# Fitting an antibody to a cold-shock protein

How does an antibody hold a surface where aromatic rings lie among charged side chains? The rings gain from being covered, while the charges are costly to take out of water unless they find partners. This site poses both problems, with a tryptophan and a tyrosine among several arginines and an aspartate.

The target is a cold-shock protein from a Deltaproteobacteria bacterium: MNDVAPPVTAAADDPRSRFYQGTILRLYSGSRSGLVRTGSGRDVPFAMSDVRLLGTDRGFAALREGMQVGFDLGWTSRGRRVTTIRLFD

The starting binder is an antibody Fv: VH: EVQLVESGGGLVRPGRSLRLSCTVSGFTFSNYAMSWVRQAPGKGLEWISFIKSKLRGGTKEYAASVKGRFTISRDDSKNIAYLQMNSLKTEDTAVYYCTRWKPETDPNADDEAMDVWGQGTTVTVSS VL: DIQMTQSPSSLSASVGDRVTITCRTSQDVNKDLAWYQQKPGKAPKLLIFDATKLHTGVPSRFSGSGSGTVFTLTISSLQPEDFAAYYCQQLYYPPLTFGQGTRLEIK

The predicted pose of the binder on its target:
């Protein structure tokens, strides 16, 4: 096995300091959406149509309720929502 | 001490250009989003532009009143934020404030607001 | 755009009074609302963020309440240094609009 990982850029380019930290509180599989509980205790919605998902190539299926994630917020047509989710495992 | 110092204001004729600078000190500039807010003489506050930290993608937003004419940018190596103002109109006459947002790197700093303001630089656009 | 209406537009009050300023938004902004104080000739200062949270160094006589479309700023016992203009701002959706301001004057 080649012990040279792919360029470290994929995993090592996203240090935890680049993201807010939160927990997947709820997932709604029918609409491919959910809620992130933030470090300040707010529950912020997301829809996969607005989200850049990082740290996986499996899409929405990689998310689990209770999962610790990195995230960013942004302004969408539906207001301020989660626009980036980063998985760290 | 945290400081934001605006410069580059002055008197200009309509249709001309001006570049404002916001020189920052006392904090790690690259970790912060920035905005420009203006206040016309005797009037209230108007938010006009926003730029995220480059760590968070460096995305920009503009008020409709300036979109297409003004460009926000940043040079993290120099600790300067810029506002390039093209095609100036008389209604652009205002004091222009540079503002810092709450830090984007603190895991509990998901609460947004402009927590530090400069003292402003005056732009007067008249014939 | 989300319209922001403050009431009253101005008021006169005495040192020691309790003062309440209201900000109404044209649509639900959740808790994405801040309050600022501006003294004549000076830059604004942040007072309240996330509708209710007191910014570091702001005296405890200031408080914020509300969510959705109606928000209040309260000064529980007015001090001489509190005579200023006050602005609310929504941070829910750009443009990140301010209220028109409330001028608080000494009686």
């Amino acid at each position: 096995m080649n012990d040279v990982a792919p360029p470290v850029t994929a995993a090592a380019d996203d240090p935890r300091s680049r993201f807010y930290q939160g927990t997947i509180l709820r997932l709604y599989s029918g609409s491919r959406s959910g809620l992130v509980r933030t470090g300040s205790g707010r529950d912020v919605p997301f829809a996969m149509s607005d989200v850049r998902l990082l740290g996986t190539d499996r899409g929405f299926a990689a998310l689990r309720e209770g999962m610790q994630v990195g995230f960013d917020l942004g302004w969408t047509s539906r207001g301020r929502r989660v626009t980036t989710i980063r998985l760290f495992d | 001490e945290v400081q934001l110092v605006e410069s580059g204001g002055g008197l200009v004729r309509p249709g001309r250009s001006l570049r404002l600078s916001c020189t920052v000190s006392g904090f790690t500039f690259s970790n912060y989003a920035m905005s420009w807010v203006r206040q016309a003489p005797g009037k209230g506050l108007e938010w006009i532009s926003f730029i995220k930290s480059k760590l968070r993608g460096g995305t920009k937003e503009y008020a409709a009143s300036v979109k297409g004419r003004f460009t926000i940018s940043r040079d993290d190596s120099k600790n300067i934020a810029y506002l390039q103002m093209n095609s100036l109109k008389t209604e652009d006459t205002a004091v222009y404030y540079c503002t810092r947002w709450k830090p984007e790197t603190d895991p509990n700093a998901d609460d947004e607001a402009m927590d530090v303001w400069g003292q402003g630089t005056t732009v007067t656009v008249s014939s | 755009d989300i319209q922001m209406t403050q009431s009253p537009s101005s008021l006169s009050a005495s040192v020691g009074d309790r003062v309440t300023i209201t900000c109404r938004t044209s649509q639900d902004v959740n808790k994405d609302l801040a309050w600022y104080q501006q003294k004549p000739g000076k830059a604004p200062k942040l007072l309240i963020f996330d509708a209710t949270k007191l910014h570091t160094g702001v005296p405890s006589r200031f408080s914020g309440s509300g969510s959705g479309t109606v928000f209040t700023l309260t000064i529980s016992s007015l001090q001489p240094e509190d005579f200023a203009a006050y602005y609310c701002q929504q941070l829910y959706y750009p443009p990140l609009t301010f209220g028109q301001g409330t001028r608080l004057e000494i009686k």

All structures here are modeled, so every effect on binding is a prediction rather than a measurement. Antibody residues are marked VH or VL and numbered sequentially along each chain; unmarked residues belong to the target. Each mutant is compared with the template, the best design so far.

## VL Y93F

VL Y93, in CDR-L3, rests against T76. Does its hydroxyl matter?

The calculation is about indifferent, and the template stays. Phenylalanine also meets T76, suggesting that the ring suffices.

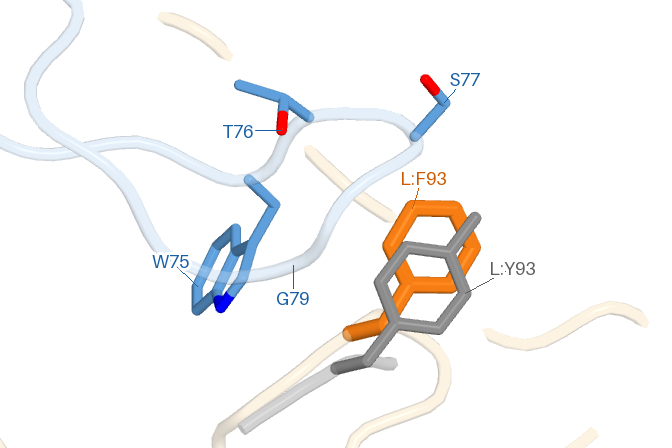
VL Y93F, with the old side chain gray, the new one orange, and target W75, T76, S77 and G79 blue. The close-ups each come from a single predicted structure, whose polar contacts are dashed; the text follows the consensus of the predictions, so the two can differ.

## VH R56I + P103I + N108S

VH R56, in CDR-H2, lies against R18, F19 and Y20, hydrogen-bonds to the R18 backbone and forms a salt bridge with D72. In CDR-H3, VH P103 grazes Y20, and VH N108 grazes G39 and S40. What follows from replacing all three?

The calculation disfavors this mutant and finds no reliable placement for it. Isoleucine cannot supply arginine's polar bonds, a plausible cause, though the other changes may contribute.

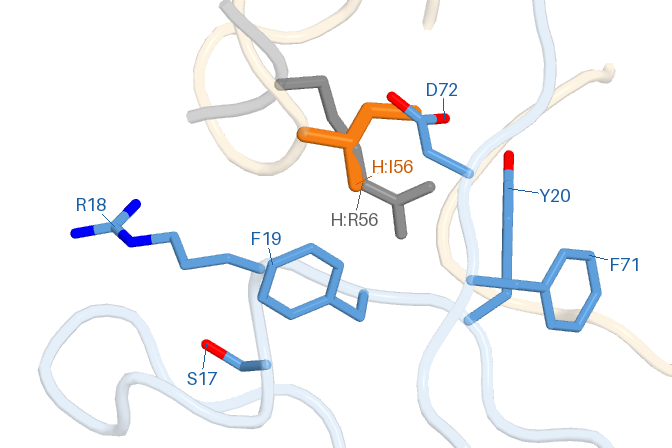
VH R56I beside target R18, F19, Y20 and D72.

## VL D32G + Y93R + L96W

VL D32, in CDR-L1, pairs with the charge of R42, while VL Y93 meets T76 and VL L96 meets W75. How do glycine, arginine and tryptophan fare in their places?

Together they are disfavored. With no dependable complex to inspect, we can only suspect a lost R42 contact, added positive charge near target arginines, or crowding at W75.

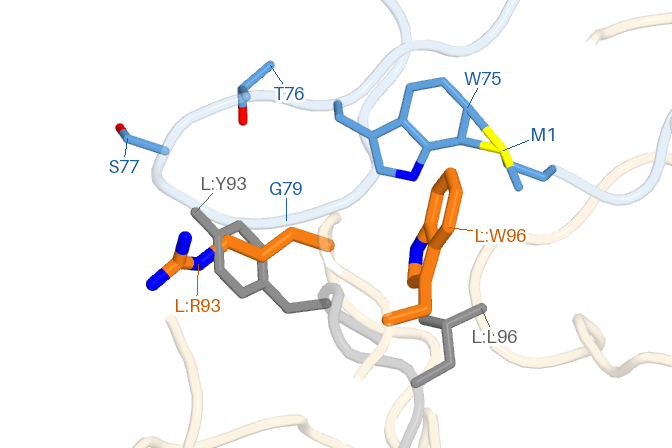
VL Y93R + L96W with target W75, T76, S77 and G79.

## VH A109P + D110Y

In CDR-H3, VH A109 brushes Y20. VH D110 sits against Y20 and T38 and hydrogen-bonds to T38 and S40. What happens with two rings here?

The calculation has no real preference, so the template stands. The proline contacts Y20, T38, F71 and L73, the tyrosine lies against R42 and V44, and VH N108 gains a hydrogen bond to S40. New packing may roughly repay the aspartate's lost bonds.

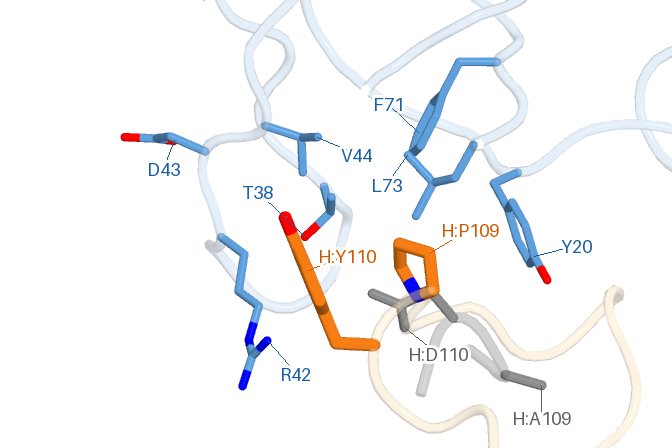
VH A109P + D110Y near target Y20, T38, R42 and V44, with the old binder laid onto the new pose.

## VH R56Y + VL Y92E + VL L96W

VH R56 pairs with D72, and VL L96 touches W75. VL Y92, in CDR-L3, covers G79 and hydrogen-bonds to the backbones of R78 and R80. How does the site receive two aromatics and an acid at these positions?

This combination is disfavored, and its binding geometry is unresolved. It alters three contact points at once, so no single change can be blamed.

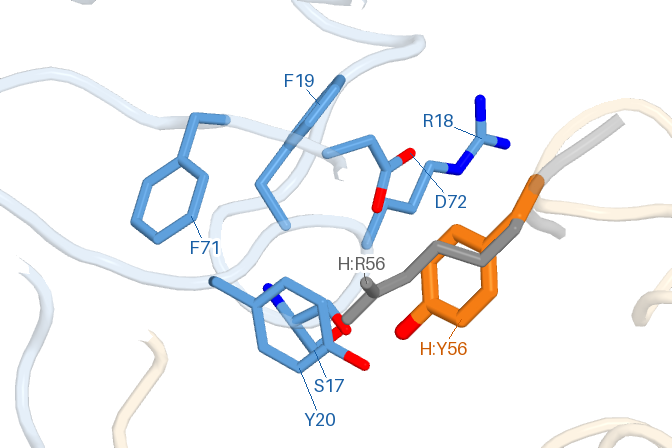
VH R56Y laid onto the template's pose, near target R18, F19, Y20 and D72.

## VH P107N + VL Y93N

VH P107, in CDR-H3, skims Y20, Q21 and G39, and VL Y93 leans on T76. What does asparagine do at both positions?

The result is roughly neutral, and neither change is kept. The binder shifts, with VH N107 just reaching Y20 and Q21, and VL N93 just reaching W75, T76 and G79. VH A109 settles onto Y20 while VH W101 loses its packing on W75, perhaps an even trade.

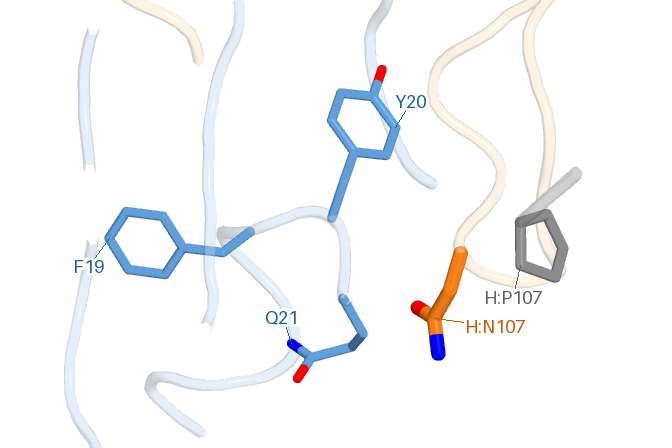
VH P107N beside target F19, Y20 and Q21.

## VH F50L + VH K52S + VL Y92R

In CDR-H2, VH F50 presses on W75 and VH K52 hydrogen-bonds to the L73 backbone. VL Y92 runs along R78, G79 and R80. What if the first two shrink and the third becomes arginine?

The calculation disfavors the mutant, leaving no trustworthy pose. The shorter side chains may fail to reach their partners, and R78 and R80 may repel the arginine.

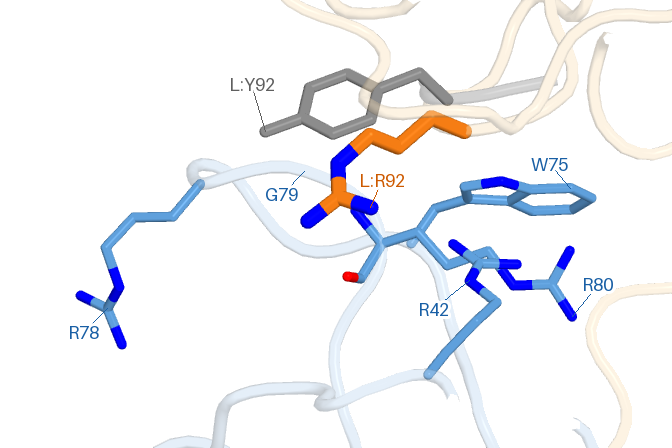
VL Y92R laid onto the template's pose, among target R42, W75, R78, G79 and R80.

## VH R56S + VL Y92F

The side chain of VH R56 bonds to D72 and the R18 backbone, and that of VL Y92 bonds to the R78 backbone. How do serine and phenylalanine compare?

The pair is disfavored, and its contacts cannot be assigned reliably. Lost polar bonds are a likely reason. This fits the other VH R56 replacements, although none is tested alone.

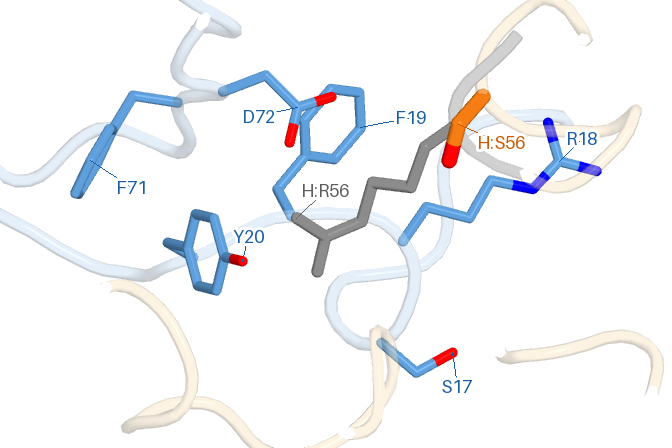
VH R56S laid onto the template's pose, near target R18, F19, Y20 and D72.

## VL P94L

VL P94, in CDR-L3, is among the residues surrounding W75. What does leucine make of that position?

It is strongly favored by the calculation, and this mutant becomes the template. Leucine keeps the W75 contact, while VL Y92 gains packing on R80 and VL Y93 on R78 and G79. Framework residue VH E61 loses its W75 contact. Leucine may fit the tryptophan better, and removing proline's backbone constraint may let the neighboring rings settle against the target.

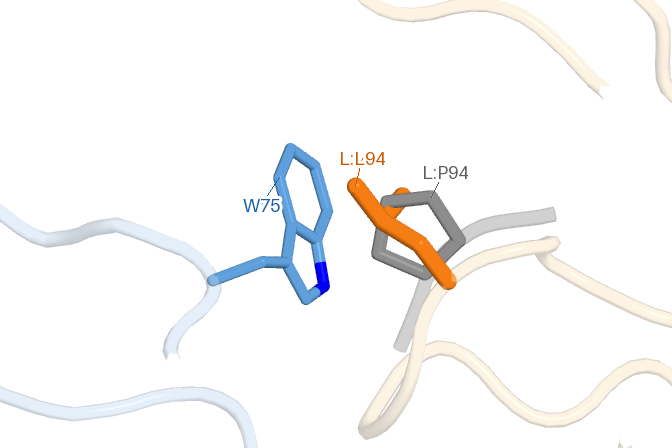
VL P94L beside target W75.

## VL L94F

VL L94 now lies against W75. How does an aromatic ring compare?

The calculation disfavors it, so leucine stays. Phenylalanine still touches W75, and the contacts do not explain the difference. Possibly a branched side chain fits here better than either compact proline or a broad, flat ring.

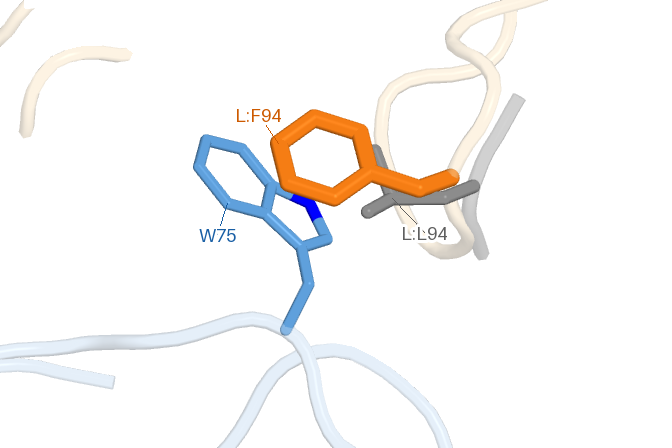
VL L94F beside target W75.

## VL D32H + L96Q

VL D32 makes a salt bridge with R42, and VL L96 flanks W75. What comes of histidine and glutamine here?

This mutant is strongly disfavored. Histidine makes only glancing contact with R42 and R80, while glutamine remains against W75. The salt bridge seems to go without compensation, and a polar amide may suit the tryptophan poorly. The two effects cannot be separated.

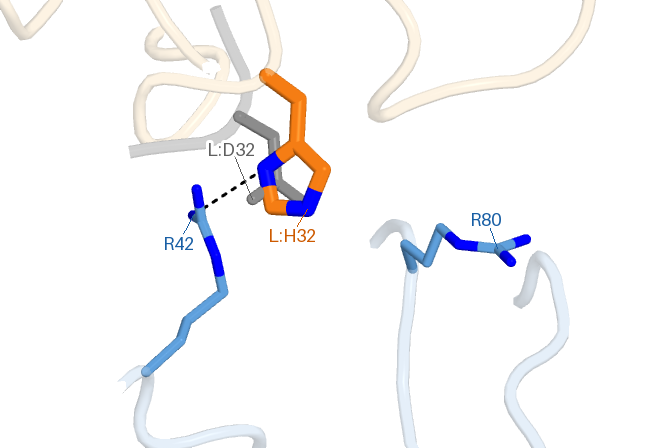
VL D32H with target R42 and R80.

## VL Y93F

In the present template, VL Y93 rests on R78 and G79. Does the hydroxyl matter in this setting?

Its removal is neither clearly favored nor disfavored, and the template is unchanged. Phenylalanine keeps those contacts, again suggesting that the ring does the work.

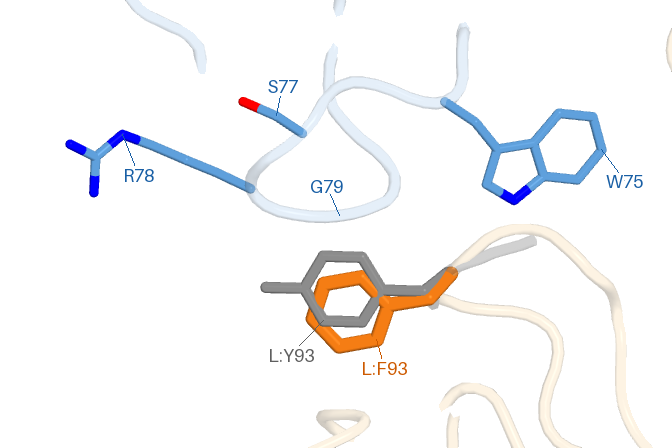
VL Y93F with target W75, S77, R78 and G79.

## VH F29L + VL D32Y

VH F29, in CDR-H1, has no lasting target contact, whereas VL D32 pairs with R42. What happens with leucine at the first and tyrosine at the second?

The calculation favors the pair, and both enter the template. The tyrosine hydrogen-bonds to R42 and lies against R42 and R80, although VH R56 loses its salt bridge with D72. VH L29 still has no steady contact.

An aromatic face suits arginine's flat charged group, so tyrosine may replace the aspartate's attraction with packing that glycine cannot offer and histidine scarcely makes. An indirect contribution from VH F29L remains possible.

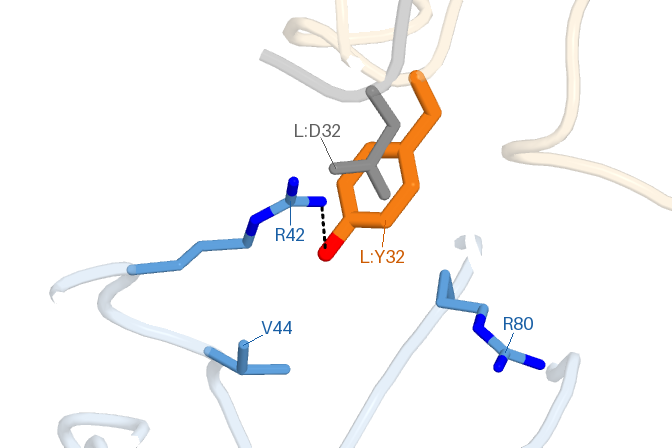
VL D32Y with target R42, V44 and R80.

## VH A109N + VL K31D + VL Y93F

VH A109 lightly touches Y20, VL K31 in CDR-L1 has no stable target partner, and VL Y93 covers R78 and G79. What is the net effect of adding an amide, reversing a charge and removing a hydroxyl?

Favored by the calculation, this mutant becomes the template. VL D31 forms a salt bridge with R42, while VH N109 and VL F93 touch what their predecessors did. The binder shifts: VH R56 regains its D72 bridge, VH P107 settles on Y20, and VH D110 gains a hydrogen bond to T38, while VH D111 loses one to Y20. The charge reversal is the most tempting explanation, but no mutant isolates it.

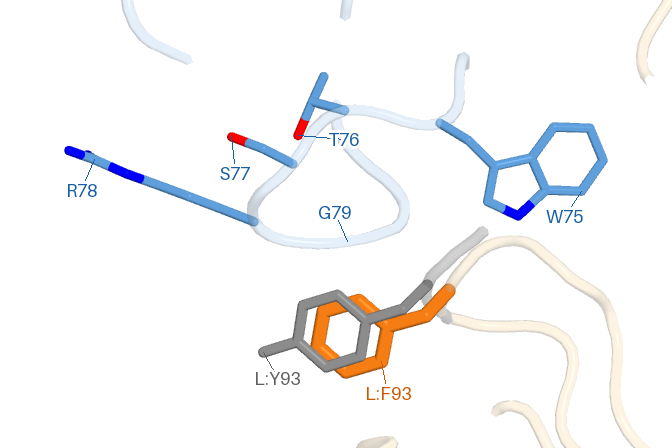
VL Y93F with target W75, T76, S77, R78 and G79.

## VH L55G

VH L55, in CDR-H2, leans against R18. What happens without its side chain?

The calculation rates the two designs about equally, and leucine is retained. Glycine hardly reaches R18, so that packing appears to add little.

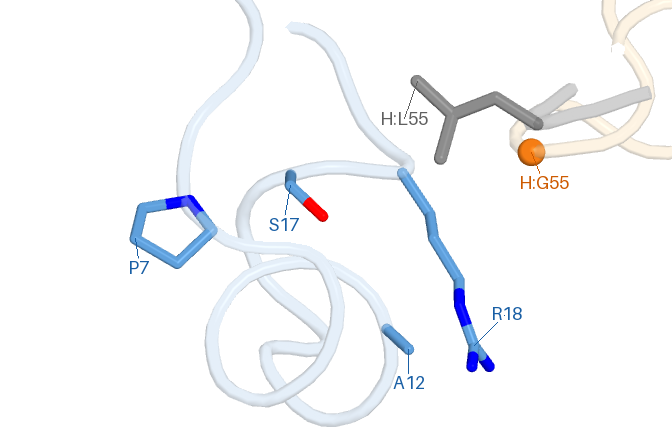
VH L55G with target P7, A12, S17 and R18.

## What does this target want?

The best design carries VH F29L + A109N and VL K31D + D32Y + Y93F + P94L. The calculation strongly favors it over the start and models its interface with confidence.

Its sequence is: VH: EVQLVESGGGLVRPGRSLRLSCTVSGFTLSNYAMSWVRQAPGKGLEWISFIKSKLRGGTKEYAASVKGRFTISRDDSKNIAYLQMNSLKTEDTAVYYCTRWKPETDPNNDDEAMDVWGQGTTVTVSS VL: DIQMTQSPSSLSASVGDRVTITCRTSQDVNDYLAWYQQKPGKAPKLLIFDATKLHTGVPSRFSGSGSGTVFTLTISSLQPEDFAAYYCQQLYFLPLTFGQGTRLEIK

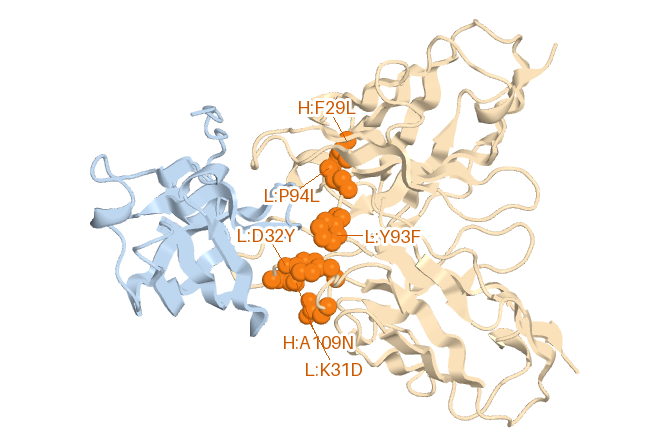
The whole final complex, with the target pale blue, the binder pale orange and side chains that differ from the start as orange spheres.

The predictions favor a largely hydrophobic enclosure for W75, built from VH F50, VH W101, VL L94 and VL L96. The clearest evidence is at VL 94, where single changes put leucine above both proline and phenylalanine.

Around R42 and R80, they favor acids together with aromatic rings. VL D31, VL D50 and VH D110 pair with R42, and VH E112 pairs with R80. VL Y32 lies against both arginines, and VL Y92 against G79 and R80. Across the site, the basic VH K52 and VH R56 meet D72 and nearby backbone, while VH P107 and VH D110 cover Y20.

There is latitude at VL 93, which accepts tyrosine or phenylalanine, and at VH 55. Judging only from combined changes, the predictions argue against replacing VH R56 or VL Y92, shortening VH F50 and VH K52, putting tryptophan or glutamine at VL 96, or removing the acid at VL 32 without giving R42 another partner.